# Nanobody swaps against a Deinococcales Roadblock/LAMTOR2 domain

The target is a Roadblock/LAMTOR2 domain-containing protein from Deinococcales.

Target sequence: MDVRDILKDVAQIKGITAAAVVSLEGFVIESTSNGDAAVDLDFLGGVASSSATSAQSLIDAFGKGKMNHMMIEFDEGPVLMSTLGDFMLLTTLESAQDLGRVRFQLKKFLPQLSSALQA

Starting nanobody, numbered sequentially rather than by an antibody scheme: QVQLVESGGGLVQAGGSLRLSCAASGFISDRTILHWYRQAPGKEREWVAAIYLSSGSAHYADSVKGRFTISRDNAKNTVYLQMNSLKPEDTAVYYCNVLEILEGGKVESYWGQGTQVTVSA

Predicted structure:
Amino acid sequence: MDVRDILKDVAQIKGITAAAVVSLEGFVIESTSNGDAAVDLDFLGGVASSSATSAQSLIDAFGKGKMNHMMIEFDEGPVLMSTLGDFMLLTTLESAQDLGRVRFQLKKFLPQLSSALQA
Amino acid sequence: QVQLVESGGGLVQAGGSLRLSCAASGFISDRTILHWYRQAPGKEREWVAAIYLSSGSAHYADSVKGRFTISRDNAKNTVYLQMNSLKPEDTAVYYCNVLEILEGGKVESYWGQGTQVTVSA
């Protein structure tokens, strides 16, 4: 199962509008969207990468290790960033109310994505 | 197999400039990200800059923004790192890395052997 197929399954999680695997620099490796999502994932990937770098600097100042997840909540729903080794999974959600369920459901996909990126 | 050869390293005084090259042999698709990394003695390898070969979109680590510029010559399969206003803390072995994005999102990574940059105070 390749990254594209796994991302399609991720995008079928209720509440997710788009999903992308991005490099730490923000370049999109693969992406998918569900329904009416009109998000420019290339632009969002670049912004997310810059945000993750800033968050990692803060974490480093506290000596807390590596970022695992970062969520930024916007008026139109959150963006969730999850670390995948040298990559990130970027997901956009319809509502912050979906965050807990989505994070729980994503747990099984993160190892699958890591493996498929290397395969 | 893609082989990568870095060149252009050397000894330079603080405030000086160097231009590194990363030449690739073999086929490289447009769906390729080329990175520069560096590793100082006793430190972990750190990312410096990256460029997406199809678009020319480039990104930089905060420590080098405004001083370093990454550029490409796709006709020659070569990427350059122009390093200006060099500081002693820029002293490191500089490596290029190619990340090829294949069908279905599989990635393949290739590393060069590195080129030494030494910046004297």

All structures and binding outcomes here are computational predictions, and none has been measured.

## Step 1: K106R

Relative to the starting design, K106R in CDR3 is predicted to strengthen the association with the target. The lysine packs against target A119, the last residue of the chain, and the arginine does the same. Elsewhere, binder R31 comes close to target R4, a pairing of like charges that would not be expected to help. Arginine keeps the positive charge and offers a broader, flatter tip, but the contacts do not explain the gain. The design with R106 becomes the current lead.

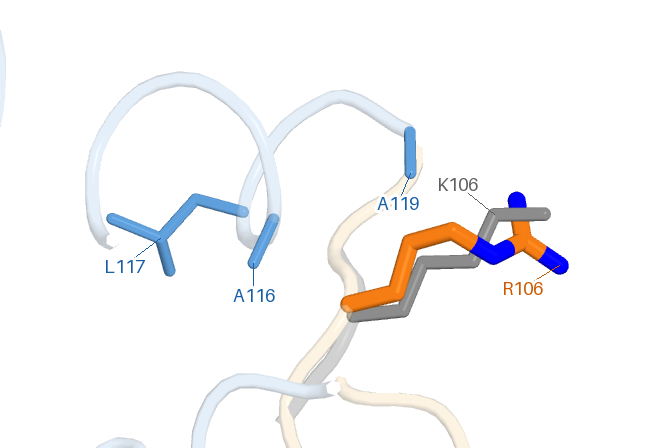
K106R beside target A116, L117 and A119, with the old side chain in gray, the new one in orange and target residues in blue. These views use one predicted model apiece and draw its polar contacts as dashes; a bond that most other predictions lack is treated as absent in the text.

## Step 2: Y52R

When Y52R is applied in CDR2, predicted binding becomes much stronger. The tyrosine only packs on target F27. The arginine keeps that packing, adds a hydrogen bond to the backbone of target V28 and forms a salt bridge with target D42. Its long stem can lie against a ring while its charged tip reaches polar partners, which probably explains the fit.

The surroundings adjust too. Binder H59 gains packing on target G26 and a hydrogen bond to the backbone of target D42, and the backbone of binder G105 bonds to target E30. Binder H35 loses its hydrogen bond to target E25, and binder L99 comes off target F87 in this model. R52 is carried forward.

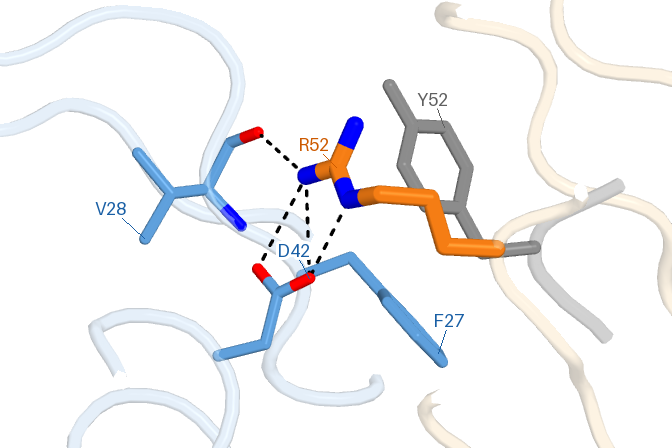
Y52R with target F27, V28 and D42.

## Step 3: S109R

It seems from the models that S109R, placed in CDR3 of the current lead, is favorable to binding. The serine has no steady contact with the target, and the arginine only grazes target F87. So light a touch hardly accounts for the result. Added positive charge may suit a surface that includes target E25 and E30, but no new salt bridge appears to support that idea. The swap is kept, so the current lead now carries R52, R106 and R109.

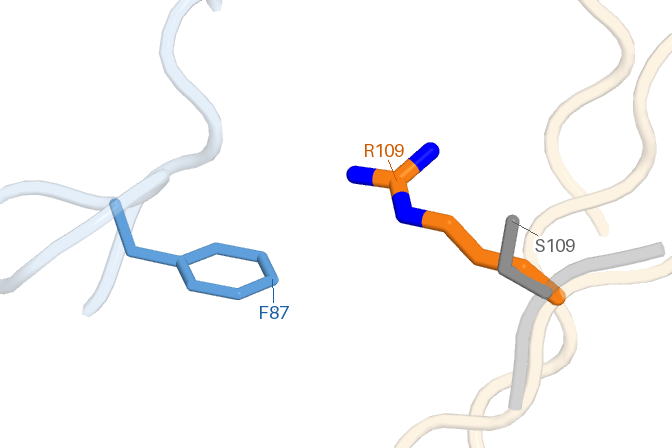
S109R near target F87.

## Step 4: G104P

When G104P is modeled in CDR3, the complex is greatly destabilized. The glycine makes backbone-to-backbone hydrogen bonds with target V3 and R4, in the helix at the start of the chain. With proline, the nanobody has no reliable placement on the target, so its new contacts cannot be read. Proline lacks a backbone NH and cannot take many of the angles open to glycine, and either difference could spoil this turn. G104 stays.

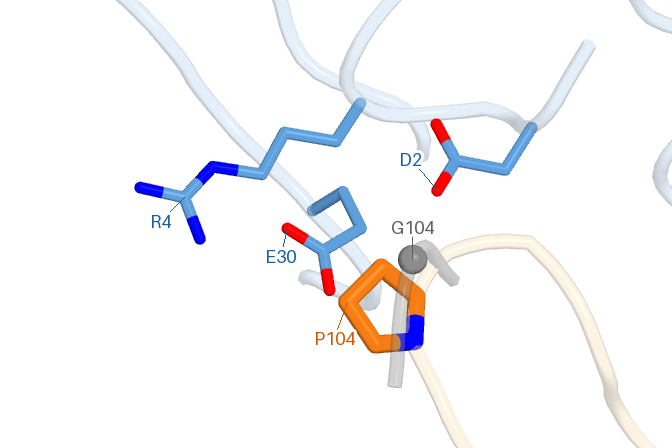
G104P with target D2, R4 and E30.

## Step 5: E108R

Should E108R be adopted, the target is expected to be held about as tightly as before. The glutamate, in CDR3, has no lasting contact with the target, while the arginine hydrogen-bonds to the backbone of target A119. A bond at a chain end is probably exposed to water and worth little. The result also suggests that more positive charge in CDR3 is not enough in itself. The swap is not kept.

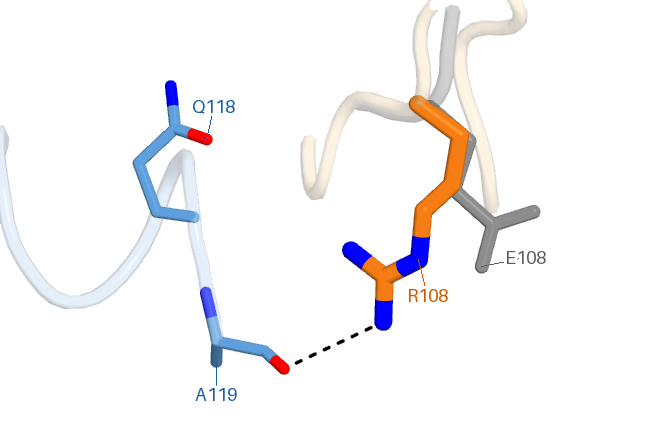
E108R beside target Q118 and A119.

## Step 6: I28T

Compared with the current lead, I28T in CDR1 leaves the predicted association essentially unaltered. Neither the isoleucine nor the smaller, more polar threonine makes steady contact with the target. Far along the chain, binder R106 loses its packing on target Q118, with no evident cost. Position 28 appears to lie outside the binding surface, and the current lead keeps I28.

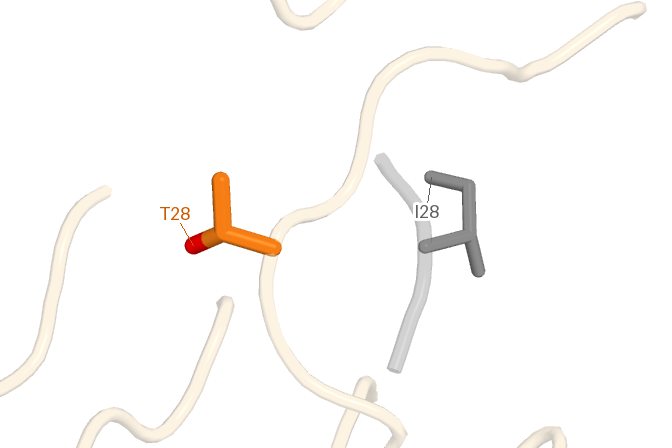
I28T, with the old binder laid onto the new pose and no target residue close enough to be drawn.

## Step 7: S57T

With S57T applied in CDR2, binding should persist roughly unchanged. The serine only brushes target F27 and D42. The threonine, with its extra methyl group, packs on D42 and hydrogen-bonds to target D40. Meanwhile, binder H59 trades its bond to the backbone of target E25 for one to the backbone of target G26. The new contacts bring no net benefit, perhaps because they lie at the rim of the interface, where water competes for polar groups. S57 stays.

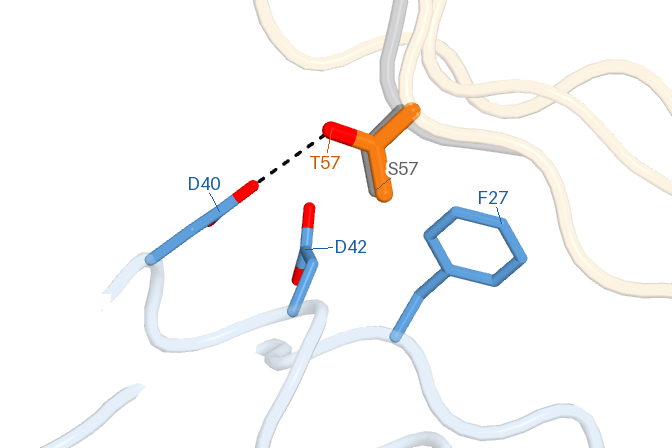
S57T with target F27, D40 and D42.

## Step 8: L99H

L99H, placed in CDR3 of the current lead, appears unfavorable to binding in the models. In the current lead, the leucine packs on target F87, a hydrophobic strand residue. The histidine gives up that contact and only skims target E25. Binder V107 loses its packing on target L117 and gains packing on target I29, while binder H59 loses its bond to the backbone of target E25. A flat, polar ring seems a poor substitute for leucine in this greasy cluster. The swap is dropped.

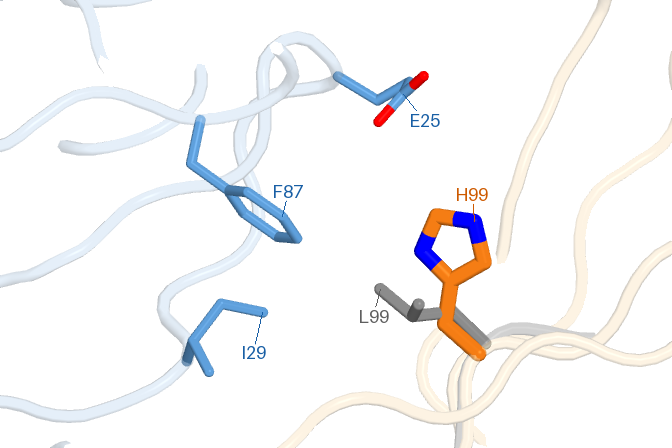
L99H with target E25, I29 and F87.

## Step 9: S57H

When S57H is modeled, the stability of the complex is largely unaffected. In place of the serine's light contact with target F27 and D42, the histidine hydrogen-bonds to target D40 and packs on target D42 and F43. Threonine and histidine thus both add contacts at this CDR2 position without a predicted gain. The site appears to tolerate polar side chains of different sizes, and the current lead keeps its serine.

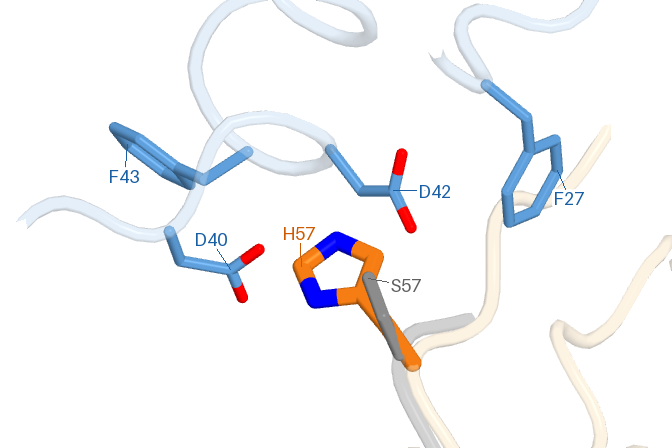
S57H with target F27, D40, D42 and F43.

## Step 10: L99Y

Should L99Y be adopted, the target is predicted to be held more weakly. The leucine's packing on target F87 gives way to glancing contacts between the tyrosine and target S23, E25 and F87. As with histidine, binder V107 shifts its packing from target L117 to target I29. Both replacements are rigid rings bearing polar groups, and both disturb the same neighbor. This suggests that leucine's branched, nonpolar shape fits F87 while leaving V107 well seated. L99 stays.

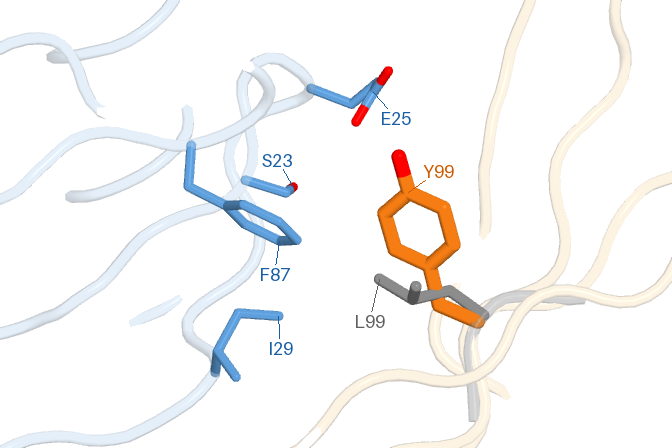
L99Y with target S23, E25, I29 and F87.

## Step 11: R52Y

Relative to the current lead, R52Y sharply weakens the computed association. The restored tyrosine still packs on target F27, but the salt bridge with target D42 and the hydrogen bond to the backbone of target V28 are gone. Binder H59 also loses its bond to the backbone of D42. This mirrors step 2, now with R109 present. Since both residues pack on F27, arginine's advantage likely comes from its polar contacts and from helping to position H59. R52 is retained.

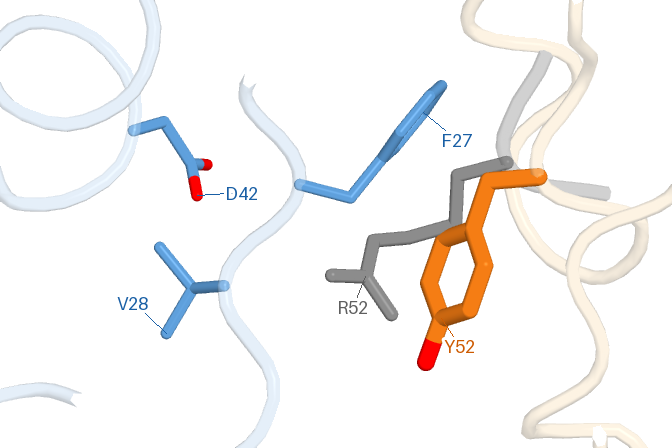
R52Y with target F27, V28 and D42.

## Step 12: I51Y

When I51Y is applied in CDR2, the hold on the target should weaken. Isoleucine and tyrosine each make only marginal contact with target F27, so the contacts do not explain the loss. In nanobodies this position usually points into the body of the domain. A bulky ring there might strain the segment that carries binder A50 and R52, though that is only an inference. The swap is dropped.

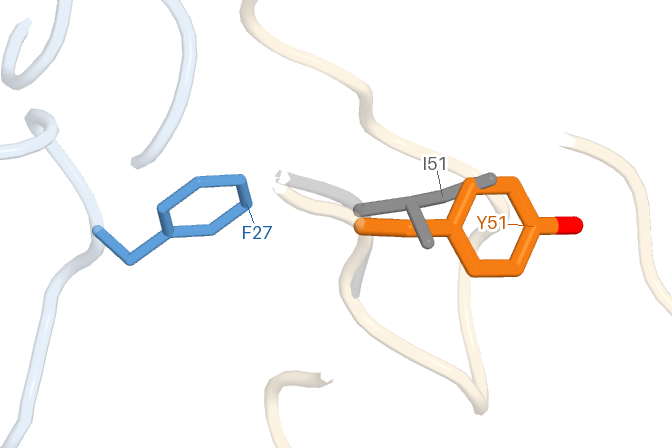
I51Y near target F27.

## Step 13: I51V

It seems that I51V, modeled in the current lead, is of little consequence for binding. Valine grazes target F27 just as isoleucine does. It is also branched and hydrophobic, and only one carbon smaller. Taken with the tyrosine result, this suggests that position 51 accepts a compact aliphatic side chain more readily than a large ring. The current lead keeps I51.

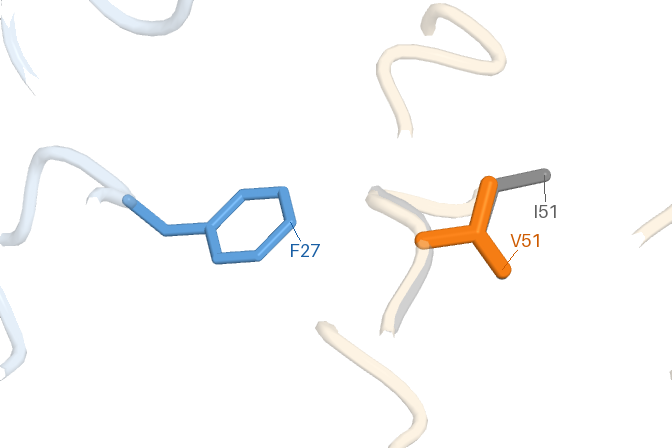
I51V near target F27.

## Step 14: G105L

When G105L is modeled in CDR3, the complex is severely destabilized. The glycine's backbone hydrogen-bonds to target E30, and with leucine the prediction no longer settles on a trustworthy binding pose. A leucine side chain may find no room here, or the turn may need backbone angles that favor glycine. The models cannot separate these explanations. Like its neighbor G104, G105 stays.

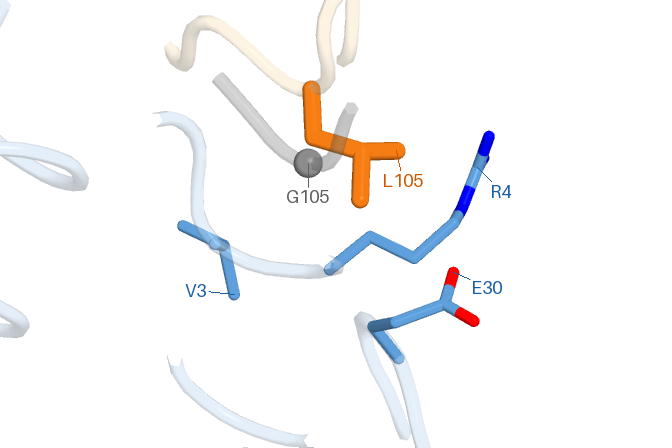
G105L with target V3, R4 and E30.

## Step 15: L53I

Should L53I be adopted, the target is expected to be held about equally tightly. Although this CDR2 position sits next to binder R52, neither leucine nor isoleucine keeps any regular contact with the target. Moving the branch point of a side chain that does not reach the target would be expected to matter little. L53 stays.

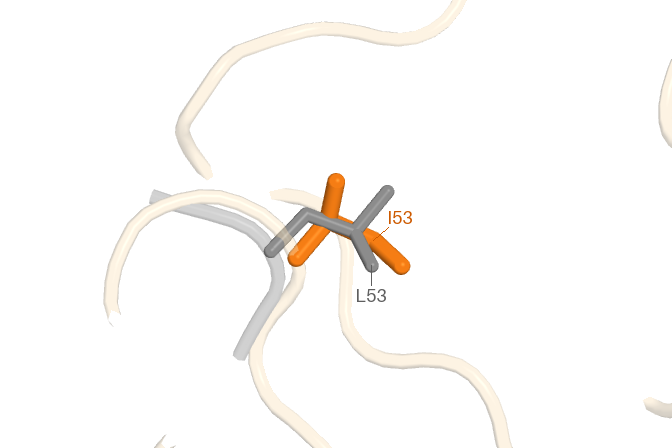
L53I, with no target residue close enough to be drawn.

## Step 16: H59A

Relative to the current lead, H59A in CDR2 is predicted to weaken the association. The histidine hydrogen-bonds to the backbones of target E25 and D42 and packs on target G26, F27 and G46, linking a target loop to a nearby helix. Alanine keeps only the packing on F27. Framework residue Y37 of the binder also loses its hydrogen bond to target E25. A methyl group can neither span the gap nor form hydrogen bonds, which likely accounts for the loss. H59 stays.

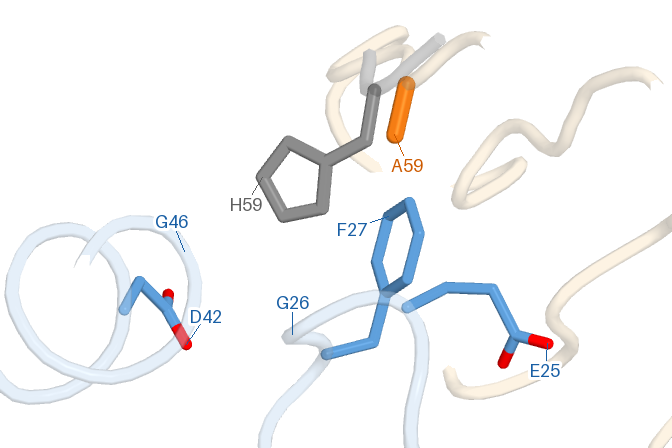
H59A with target E25, G26, F27, D42 and G46.

## Step 17: H59W

When H59W is applied, predicted binding weakens greatly. Like alanine, tryptophan keeps only the packing on target F27, and binder R52 now loses both its packing on F27 and its bond to the backbone of target V28. New contacts do not compensate: binder H35 packs on target F27, binder V107 packs on target I29, and binder R109 forms a salt bridge with target E25. The large ring probably crowds the site and displaces R52, which would explain why it costs more than alanine. The swap is dropped.

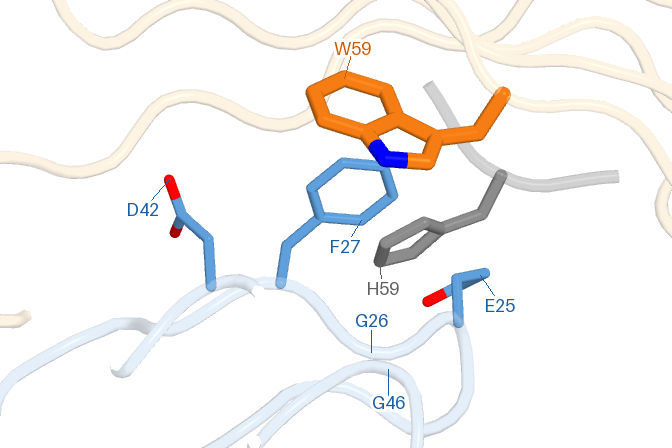
H59W with target E25, G26, F27, D42 and G46.

## The resulting design

The best design overall is the lead from step 3, carrying Y52R, K106R and S109R. It is predicted to bind far better than the starting nanobody, and its interface is modeled with confidence.

Final sequence: QVQLVESGGGLVQAGGSLRLSCAASGFISDRTILHWYRQAPGKEREWVAAIRLSSGSAHYADSVKGRFTISRDNAKNTVYLQMNSLKPEDTAVYYCNVLEILEGGRVERYWGQGTQVTVSA

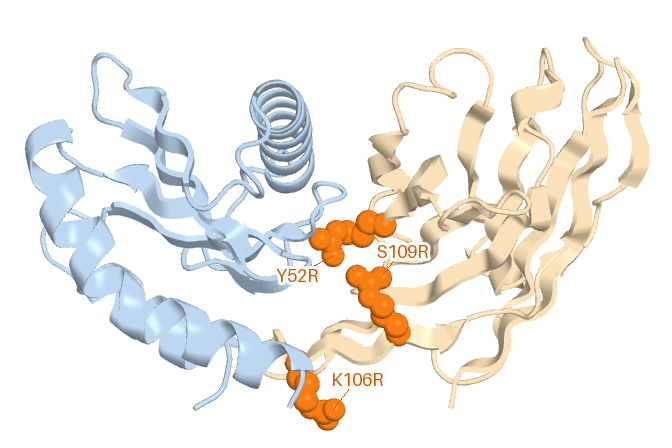
The whole final complex, with the target in pale blue, the binder in pale orange and the side chains that differ from the start as orange spheres.

## What this target wants from a binder

The predictions favor a binder that surrounds the target's E25–V28 loop and reaches D42. Binder I33, A50, R52 and H59 pack on target F27, while binder H35, Y37 and W47 meet target E25. Of these, only positions 52 and 59 were varied. Position 52 does best with arginine, which combines packing, a backbone hydrogen bond and a salt bridge. Position 59 does best with histidine, a modest ring that can hydrogen-bond to the target's backbone.

In CDR3, the models favor aliphatic side chains against the target's hydrophobic residues: L99 on F87, I101 on I29, and V107 on F87 and L117, though only L99 was varied. They also favor glycines at 104 and 105, whose backbones bond to target V3, R4 and E30. Arginines at 106 and 109 improve predicted binding for reasons the contacts leave unclear.

The swaps to avoid, by these predictions, are proline at 104, leucine at 105, polar rings at 99, tyrosine at 51 or 52, and a much smaller or larger side chain at 59. Binder positions 28, 53, 57 and 108 tolerate the swaps tried but gain nothing from them, even where new contacts form.